Side-chain swaps in a nanobody against a PatA-like N-terminal domain

The target was a bacterial PatA-like N-terminal domain-containing protein.

Target sequence: MNMARSGKISSGMSGELIYINPVELFQLINSGGKSGKVDLIFHDGHATILFKEGEIIHASFADLKGKEALFALLSKRKGSFTYNTELAKKYEDLPVLGGFMGLLMEGLQRLDEEQGK

Starting nanobody, numbered sequentially along the chain: DVQLVESGGGLVQAGGSLGLSCAASGTTIGENPVGWYRQAPGKQREMVATSINSGILVYADSAKGRFTISRDNAKNTVYLQMNSLKPEDTAVYYCNYVDKDDVEPFRNYWGQGTQVTVSS

Modelled complex:
């Protein structure tokens, strides 16, 4: 990975989505069992994803939330992200949105159906 | 009640400059994400500039080198300085705020918008 820290991030990493797309980024966080907050900035909105021990416990994107927000991100290829490994304690008890692999498969299946039109 | 009030819009000649402000009330901006978006007639809303925190700034390609986002936490206000304005910058400009501490975490808030018109 040829990404570098892009600023004054105290604990985490940042980069451009043209080098690591959202699916790859989320898979890295999931496979590492990591927690924290991802901010993703697109030309059409701002997304926030919370992870706890690799599982997604929150997703928001512009005016969307939950699974709809998450699925809208999976096809994004241009934008910026910042990952902070700290997860505020008030979010630690949020329920998972679903099992990570199940969410990913459902979202990618939706993308395949849209493209097969 | 969180409110965002934009001001500073108006009519300006091409090549000119204009400064927008977004005053927040009912919340403290702090290190929360803030941004500026715009919507021209018949087009979808688009991001112009985002400050994820005070240290990380993101600009749309169309704004790079001409626009500057900044924040003043003492005044609880976000700014967009727009220079070298072009007719294509004509749009309603909206302030965006993401409140990480709300009851619904990371809820997006939007201002009412301020009209910017750039005459050729």
């Amino acid at each position: 990975m040829n990404m570098a820290r892009s600023g004054k991030i105290s604990s985490g990493m940042s980069g451009e989505l043209i080098y690591i797309n959202p699916v790859e980024l989320f898979q890295l966080i999931n496979s590492g069992g990591k927690s924290g907050k991802v901010d993703l900035i697109f030309h059409d909105g701002h997304a926030t994803i919370l992870f706890k021990e690799g599982e997604i416990i929150h997703a928001s994107f512009a005016d969307l939330k939950g699974k709809e927000a998450l699925f809208a991100l999976l096809s994004k290829r241009k934008g910026s992200f910042t990952y902070n490994t700290e997860l505020a304690k008030k979010y630690e008890d949020l329920p998972v949105l679903g099992g990570f692999m199940g969410l990913l498969m459902e979202g990618l299946q939706r993308l395949d159906e849209e493209q097969g039109k | 009640d969180v409110q965002l009030v934009e001001s500073g819009g108006g009519l300006v000649q091409a090549g000119g400059s204009l400064g927008l402000s977004c005053a927040a009330s009912g919340t403290t901006i702090g290190e929360n994400p803030v941004g500026w978006y715009r919507q021209a007639p018949g087009k979808q809303r688009e991001m112009v500039a985002t400050s994820i925190n005070s240290g990380i700034l993101v600009y749309a390609d169309s704004a790079k080198g001409r626009f500057t986002i900044s924040r003043d936490n003492a005044k609880n206000t976000v700014y967009l300085q727009m220079n070298s304005l072009k007719p294509e910058d004509t749009a309603v400009y909206y302030c965006n705020y993401v409140d990480k501490d709300d009851v619904e975490p990371f809820r997006n808030y939007w201002g009412q918008g301020t009209q910017v018109t750039v005459s050729s």

Every structure and binding effect below came from computation, and none was measured.

Step 1. Lys100Gln + Phe106Trp, both in CDR3, ranked higher than the starting design and became the incumbent. Lys100 had made a backbone hydrogen bond to the target's Tyr91. Gln100 kept it and added hydrogen bonds to the target's Lys37 and Lys90, plausibly because a neutral amide suits those lysines better than another positive charge. Trp106 lay against the target's Thr48, Leu50, His58 and Tyr91, as Phe106 had, and traded contact with Lys37 for a backbone hydrogen bond to Lys65. The gain could not be split between the swaps.

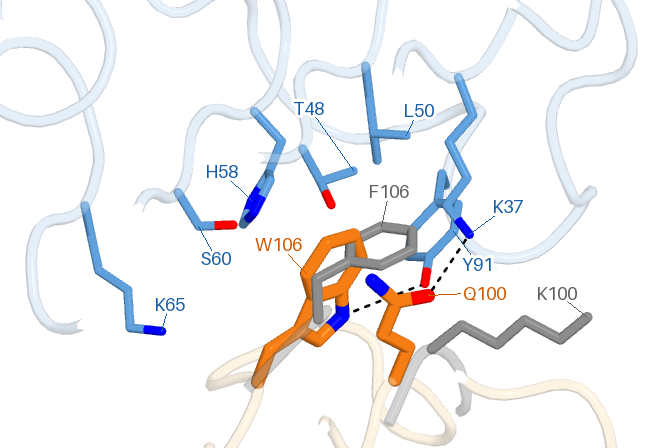
Lys100Gln + Phe106Trp near the target's Lys37, Thr48, Leu50, His58 and Tyr91, with old side chains gray, new ones orange and target residues blue. Throughout, dashed lines are the polar contacts of just the one model drawn; only those that persist from model to model count as bonds in the text.

Step 2. With Ile52Val + Pro105Lys, predicted binding was stronger, and both swaps were kept. In CDR2, Ile52 had touched the target's Asp39 and Ile41, while the shorter valine touched only Asp39. CDR3 position 105 just grazed the target's Lys65 either way. Nearby, binder Val103 gained contact with the target's Tyr91, and Trp106 with its Ser60, so the benefit may have come from CDR3 settling differently.

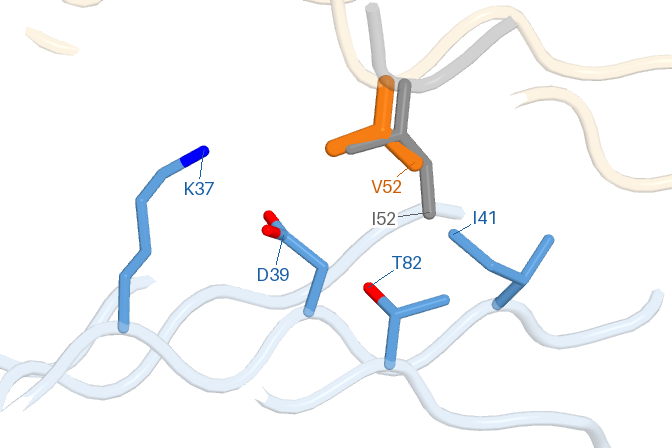
Ile52Val beside the target's Asp39 and Ile41.

Step 3. Val52Arg + Lys105Tyr ranked far lower, and the incumbent stayed. No reliable complex was predicted, which left no new contacts to inspect. Arginine might seem a natural partner for the target's Asp39, but it is much longer than valine and would also have been near the target's Lys37. Either that or the tyrosine in CDR3 could have been responsible.

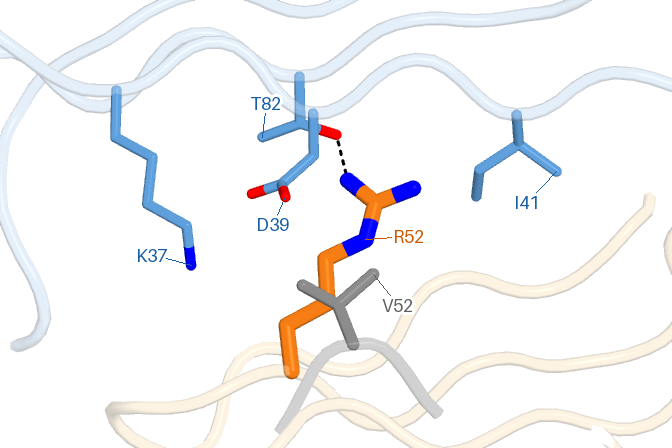
Val52Arg with the target's Lys37, Asp39 and Ile41.

Step 4. Thr50Ile in CDR2 was predicted to impair binding and was dropped. Both side chains rested on the target's Ile41, so the more hydrophobic one found no new partner. Binder Asn108 lost contact with the target's Ala62, while Asp101 gained a salt bridge to its Lys90. These changes did not clearly explain the result, though room beside the target's Ile41 may have been limited.

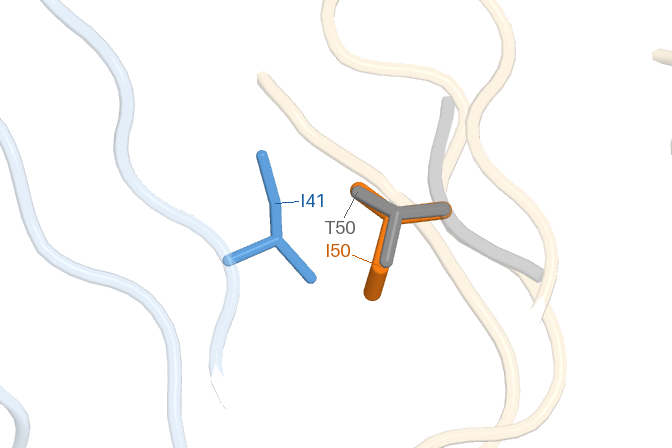
Thr50Ile next to the target's Ile41.

Step 5. Predicted affinity was much lower for Thr50Phe + Gln100Tyr, and neither was kept. The variant could not be placed on the target with any certainty. In the incumbent, Thr50 met the target's Ile41, and Gln100 hydrogen-bonded to its Thr48 and, through the backbone, Tyr91. An aromatic ring could have crowded either site.

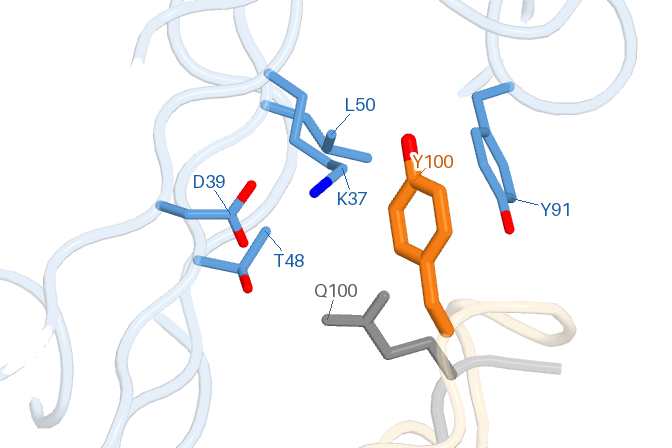
Gln100Tyr among the target's Lys37, Asp39, Thr48 and Tyr91.

Step 6. Val98Ile in CDR3 ranked far higher and became the incumbent. Like valine, isoleucine leaned on the target's His46, a strand residue, and its extra carbon probably filled the space against the ring more snugly. Binder Val52 also gained contact with the target's Thr82, and Asp101 formed a salt bridge with its Lys90.

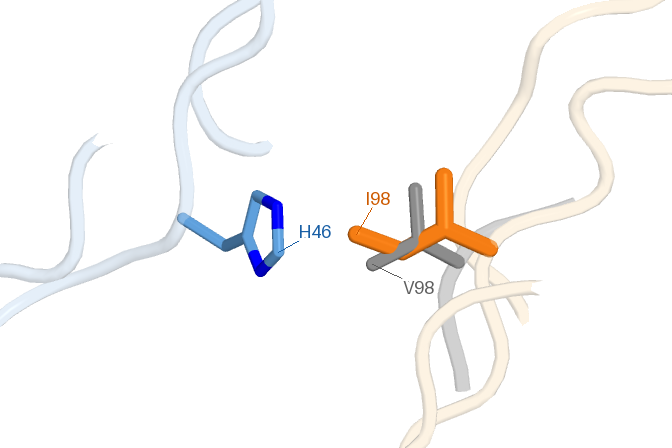
Val98Ile against the target's His46.

Step 7. Asp101Asn in CDR3 left predicted binding about the same, so the incumbent stood. The salt bridge to Lys90, on a target helix, gave way to a glancing contact, and binder Glu104 lost a backbone hydrogen bond to the target's Lys65. The charge pair apparently contributed little, as is common where water competes for both partners.

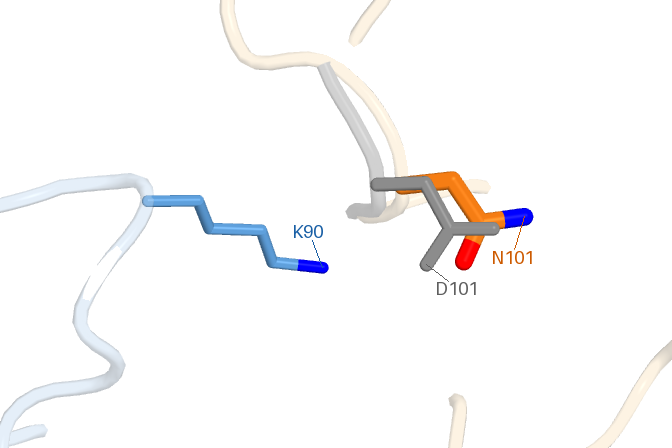
Asp101Asn near the target's Lys90.

Step 8. Asn53Asp in CDR2 made no real difference to the ranking and was not adopted. Neither residue had a lasting contact with the target, so the added charge had no steady partner. Binder Glu104 again lost its backbone bond to the target's Lys65, at no evident cost.

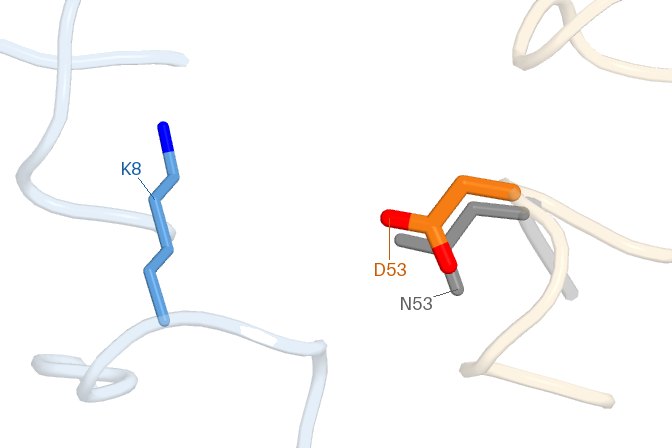
Asn53Asp with the target's Lys8.

Step 9. Ile56Phe + Asp99Asn + Asn108Arg was predicted to improve binding, and all three were carried forward. In CDR2, Ile56 had reached only the target's Thr82, whereas the broad phenyl ring also covered the strand residues Ser14 and Phe81. In CDR3, Arg108 gave up asparagine's hydrogen bond to the backbone of the target's Ala62, but lay against that residue and formed a salt bridge with the neighboring Asp63. Position 99 stayed off the target. Binder Val58 gained contact with the target's Ser80, and Asp101 exchanged its Lys90 salt bridge for a backbone hydrogen bond. The wider CDR2 footprint was a plausible contributor, but no swap was tested alone.

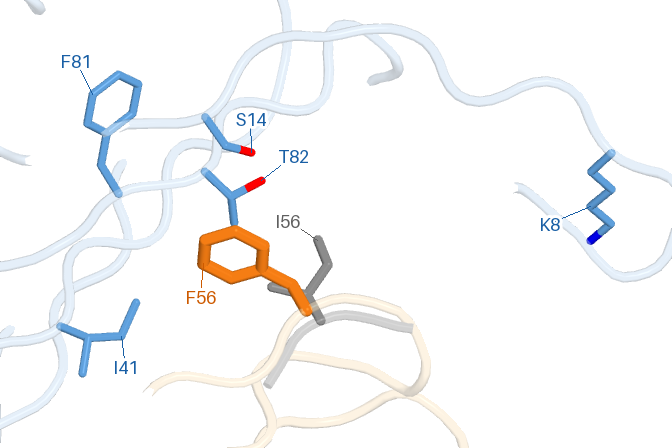
Ile56Phe by the target's Ser14, Phe81 and Thr82.

Step 10. Val58Lys + Gln100Ser + Asp101Arg ranked far below the incumbent and was discarded. No dependable binding geometry emerged. Lysine put a charge where CDR2 had met the target's Ile41 and Ser80, serine was probably too short for glutamine's bonds to the target's Lys37 and Thr48, and arginine brought a like charge toward its Lys90. Any of these could have mattered.

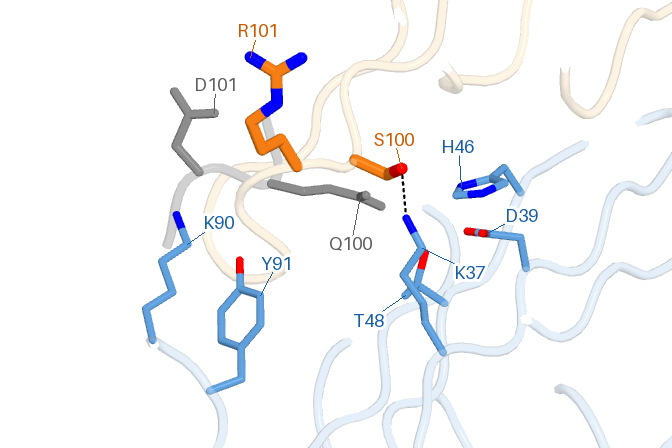
Gln100Ser + Asp101Arg near the target's Lys37, Thr48, Lys90 and Tyr91.

Step 11. For Gln100Val, predicted binding was much weaker, and glutamine stayed. Valine preserved the backbone hydrogen bond to the target's Tyr91 but had no polar group for its Lys37 and Thr48. Binder Trp106 also lost contact with the target's Leu50, Lys65 and Tyr91, and small gains by binder Val103 and Glu104 did not compensate. This suggested that glutamine both supplied its own bonds and helped seat the rest of CDR3.

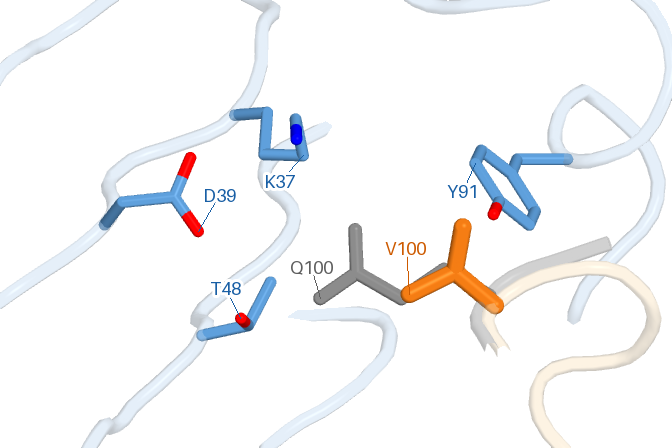
Gln100Val with the target's Lys37, Thr48 and Tyr91.

Step 12. Asp101Gln ranked lower and was set aside. The backbone hydrogen bond to the target's Lys90 survived, so the contacts did not explain the drop. Since asparagine had been tolerated on an earlier incumbent, glutamine's extra length was a likelier cause than the missing charge.

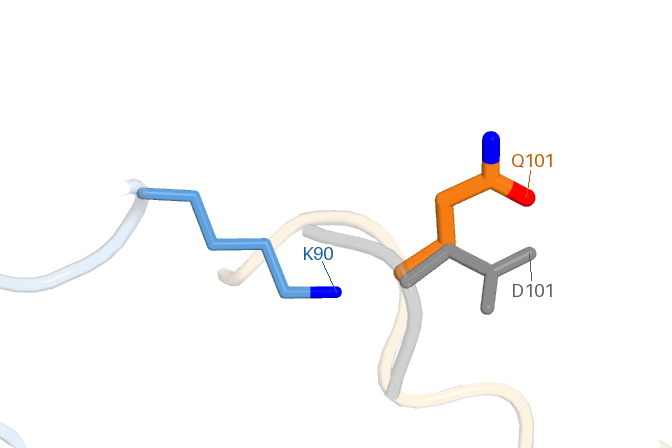
Asp101Gln beside the target's Lys90.

Step 13. Asp101Ser + Val103Ile gave lower predicted affinity, leaving the incumbent in place. Ser101 retained the backbone bond to the target's Lys90. Val103 had sat against the target's Tyr91 and Leu94, while isoleucine kept Leu94 and met His58 in place of Tyr91. That shift may have been unfavorable, but its effect could not be separated from the serine's.

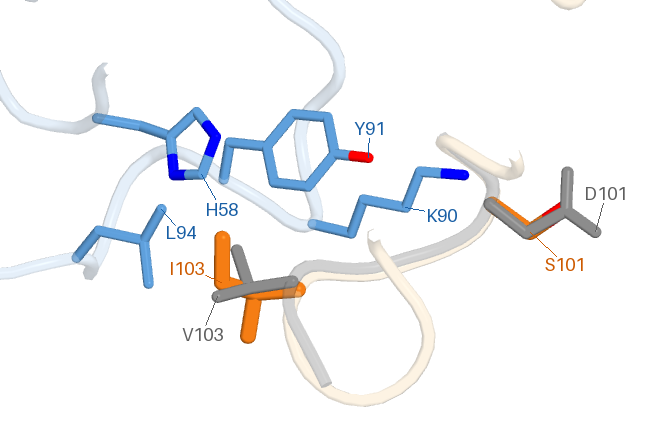
Asp101Ser + Val103Ile near the target's His58, Lys90, Tyr91 and Leu94.

Step 14. Val58Thr + Arg108Leu ranked about level with the incumbent and was not kept. Threonine, similar in shape to valine, stayed on the target's Ile41 and hydrogen-bonded to its Ser80. Leu108 maintained contact with the target's Ala62 but lost the salt bridge to Asp63. Either both changes were minor or they offset each other.

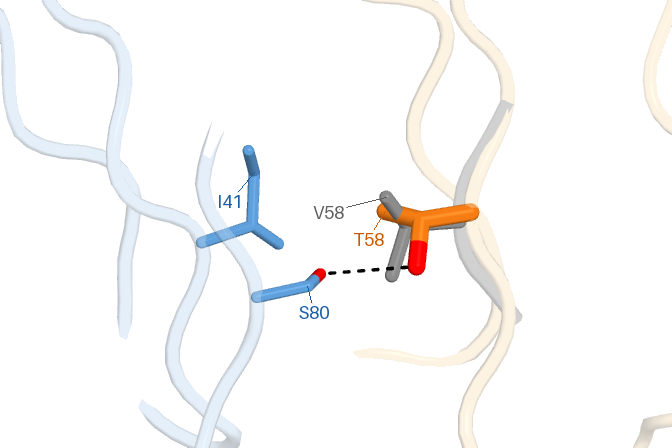
Val58Thr with the target's Ile41 and Ser80.

Step 15. Pro33Gln in CDR1 was predicted to impair binding severely and was dropped. Proline had rested against the target's His46, and with glutamine no trustworthy complex was obtained. A longer, polar, flexible residue may have spoiled both that close fit and the loop shape that proline imposed.

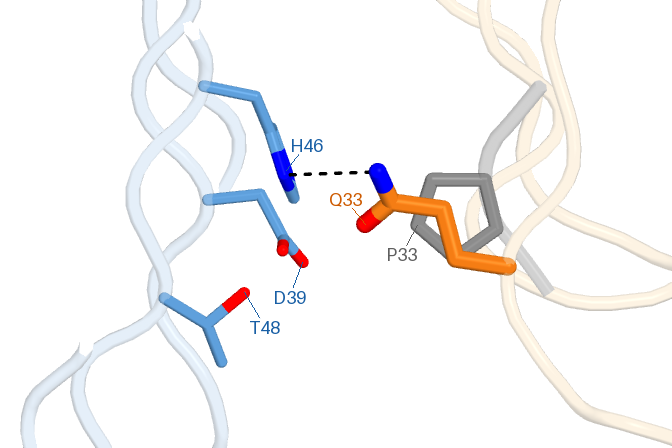
Pro33Gln near the target's Asp39, His46 and Thr48.

Step 16. Predicted binding was weaker with Phe56Trp + Asp101Asn + Asp102Glu, so the incumbent held. The larger ring kept the target's Thr82 but moved from Ser14 and Phe81 to Tyr83 and Asn84, perhaps because it did not fit the original spot. Binder Val52 lost the target's His46. In CDR3, Asn101 only brushed the target's Lys90, and Glu102 lacked even aspartate's faint contact with its Tyr91. The cost could not be assigned to one swap.

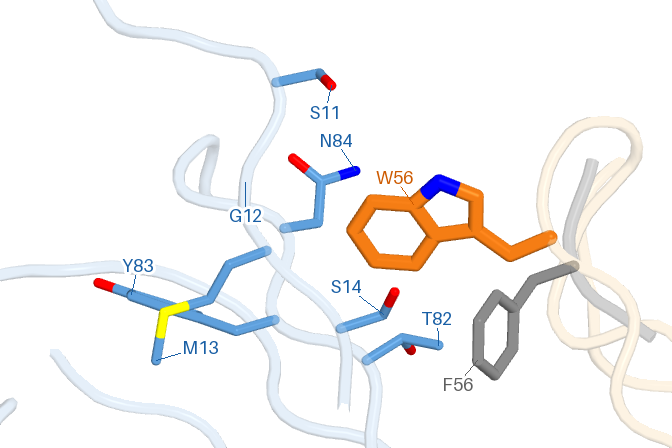
Phe56Trp with the target's Ser14, Thr82, Tyr83 and Asn84.

Step 17. Phe56Tyr + Ile98Thr ranked much lower and was rejected. Tyr56 kept phenylalanine's contacts, reached the target's Ala4 and hydrogen-bonded to the backbone of its Phe81. Thr98, however, hardly met the target's His46. Binder Val52 lost His46 too, and Arg108 traded its salt bridge with the target's Asp63 for a bond to the His46 backbone. Given step 6, the smaller, polar residue at 98 was the likelier cause, although it was not isolated.

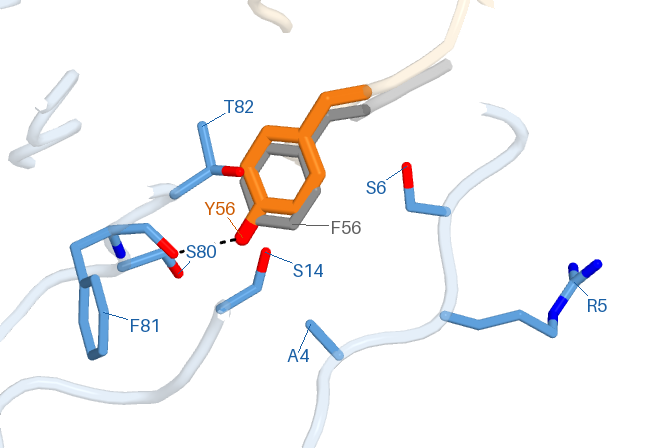
Phe56Tyr among the target's Ala4, Ser14, Phe81 and Thr82.

Step 18. Phe56Thr + Trp106Phe lowered predicted affinity and was not carried forward. Thr56 touched only the target's Thr82, giving up Ser14 and Phe81. Phe106 held the target's Thr48, His58 and Tyr91 but lost Leu50, Ser60 and Lys65, including the hydrogen bonds to the last two. Both smaller side chains covered less surface, and both may have contributed.

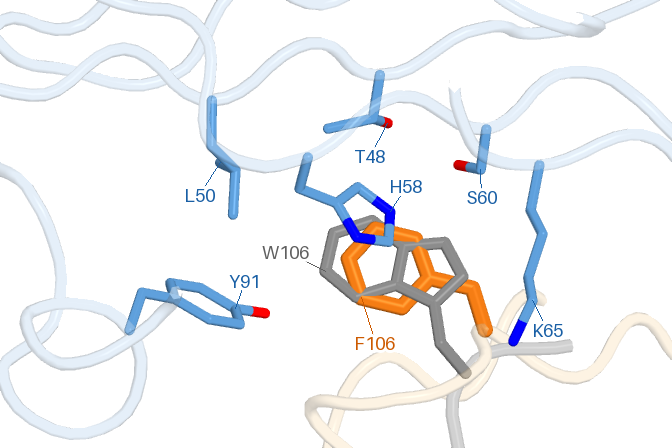
Trp106Phe with the target's Thr48, Leu50, His58, Ser60, Lys65 and Tyr91.

The best design overall was the incumbent from step 9, which ranked far higher than the start and had a confidently predicted interface. It carried Ile52Val + Ile56Phe + Val98Ile + Asp99Asn + Lys100Gln + Pro105Lys + Phe106Trp + Asn108Arg.

Final sequence: DVQLVESGGGLVQAGGSLGLSCAASGTTIGENPVGWYRQAPGKQREMVATSVNSGFLVYADSAKGRFTISRDNAKNTVYLQMNSLKPEDTAVYYCNYINQDDVEKWRRYWGQGTQVTVSS

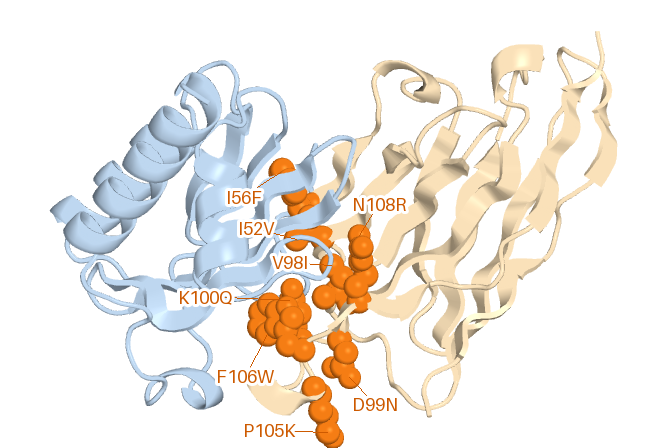
The whole final complex, with the target pale blue, the binder pale orange and side chains that differ from the start as orange spheres.

The predictions favored close nonpolar contact with the target's His46, from binder Pro33 and Ile98, and a glutamine at binder position 100 to hydrogen-bond with the target's Lys37 and Thr48. These had the clearest support from single swaps. With evidence only from combined swaps, they also favored Trp106 across the target's Thr48, Leu50, His58, Ser60 and Tyr91, and Phe56 over its Ser14, Phe81 and Thr82. Compact side chains at binder positions 50, 52 and 58 appeared to suit the area around the target's Ile41. Framework Tyr37, Met47 and Asp61 also met the target but were never varied.

Salt bridges to the target's Lys90 and Asp63 looked dispensable, although binder position 101 fared best with aspartate or the similarly sized asparagine. The predictions argued against polar replacements at binder positions 33 and 98, extra bulk at 50, and giving up the amide at 100. Long, positively charged side chains at 52, 58 and 101 were also suspect, though each was tried only alongside other swaps.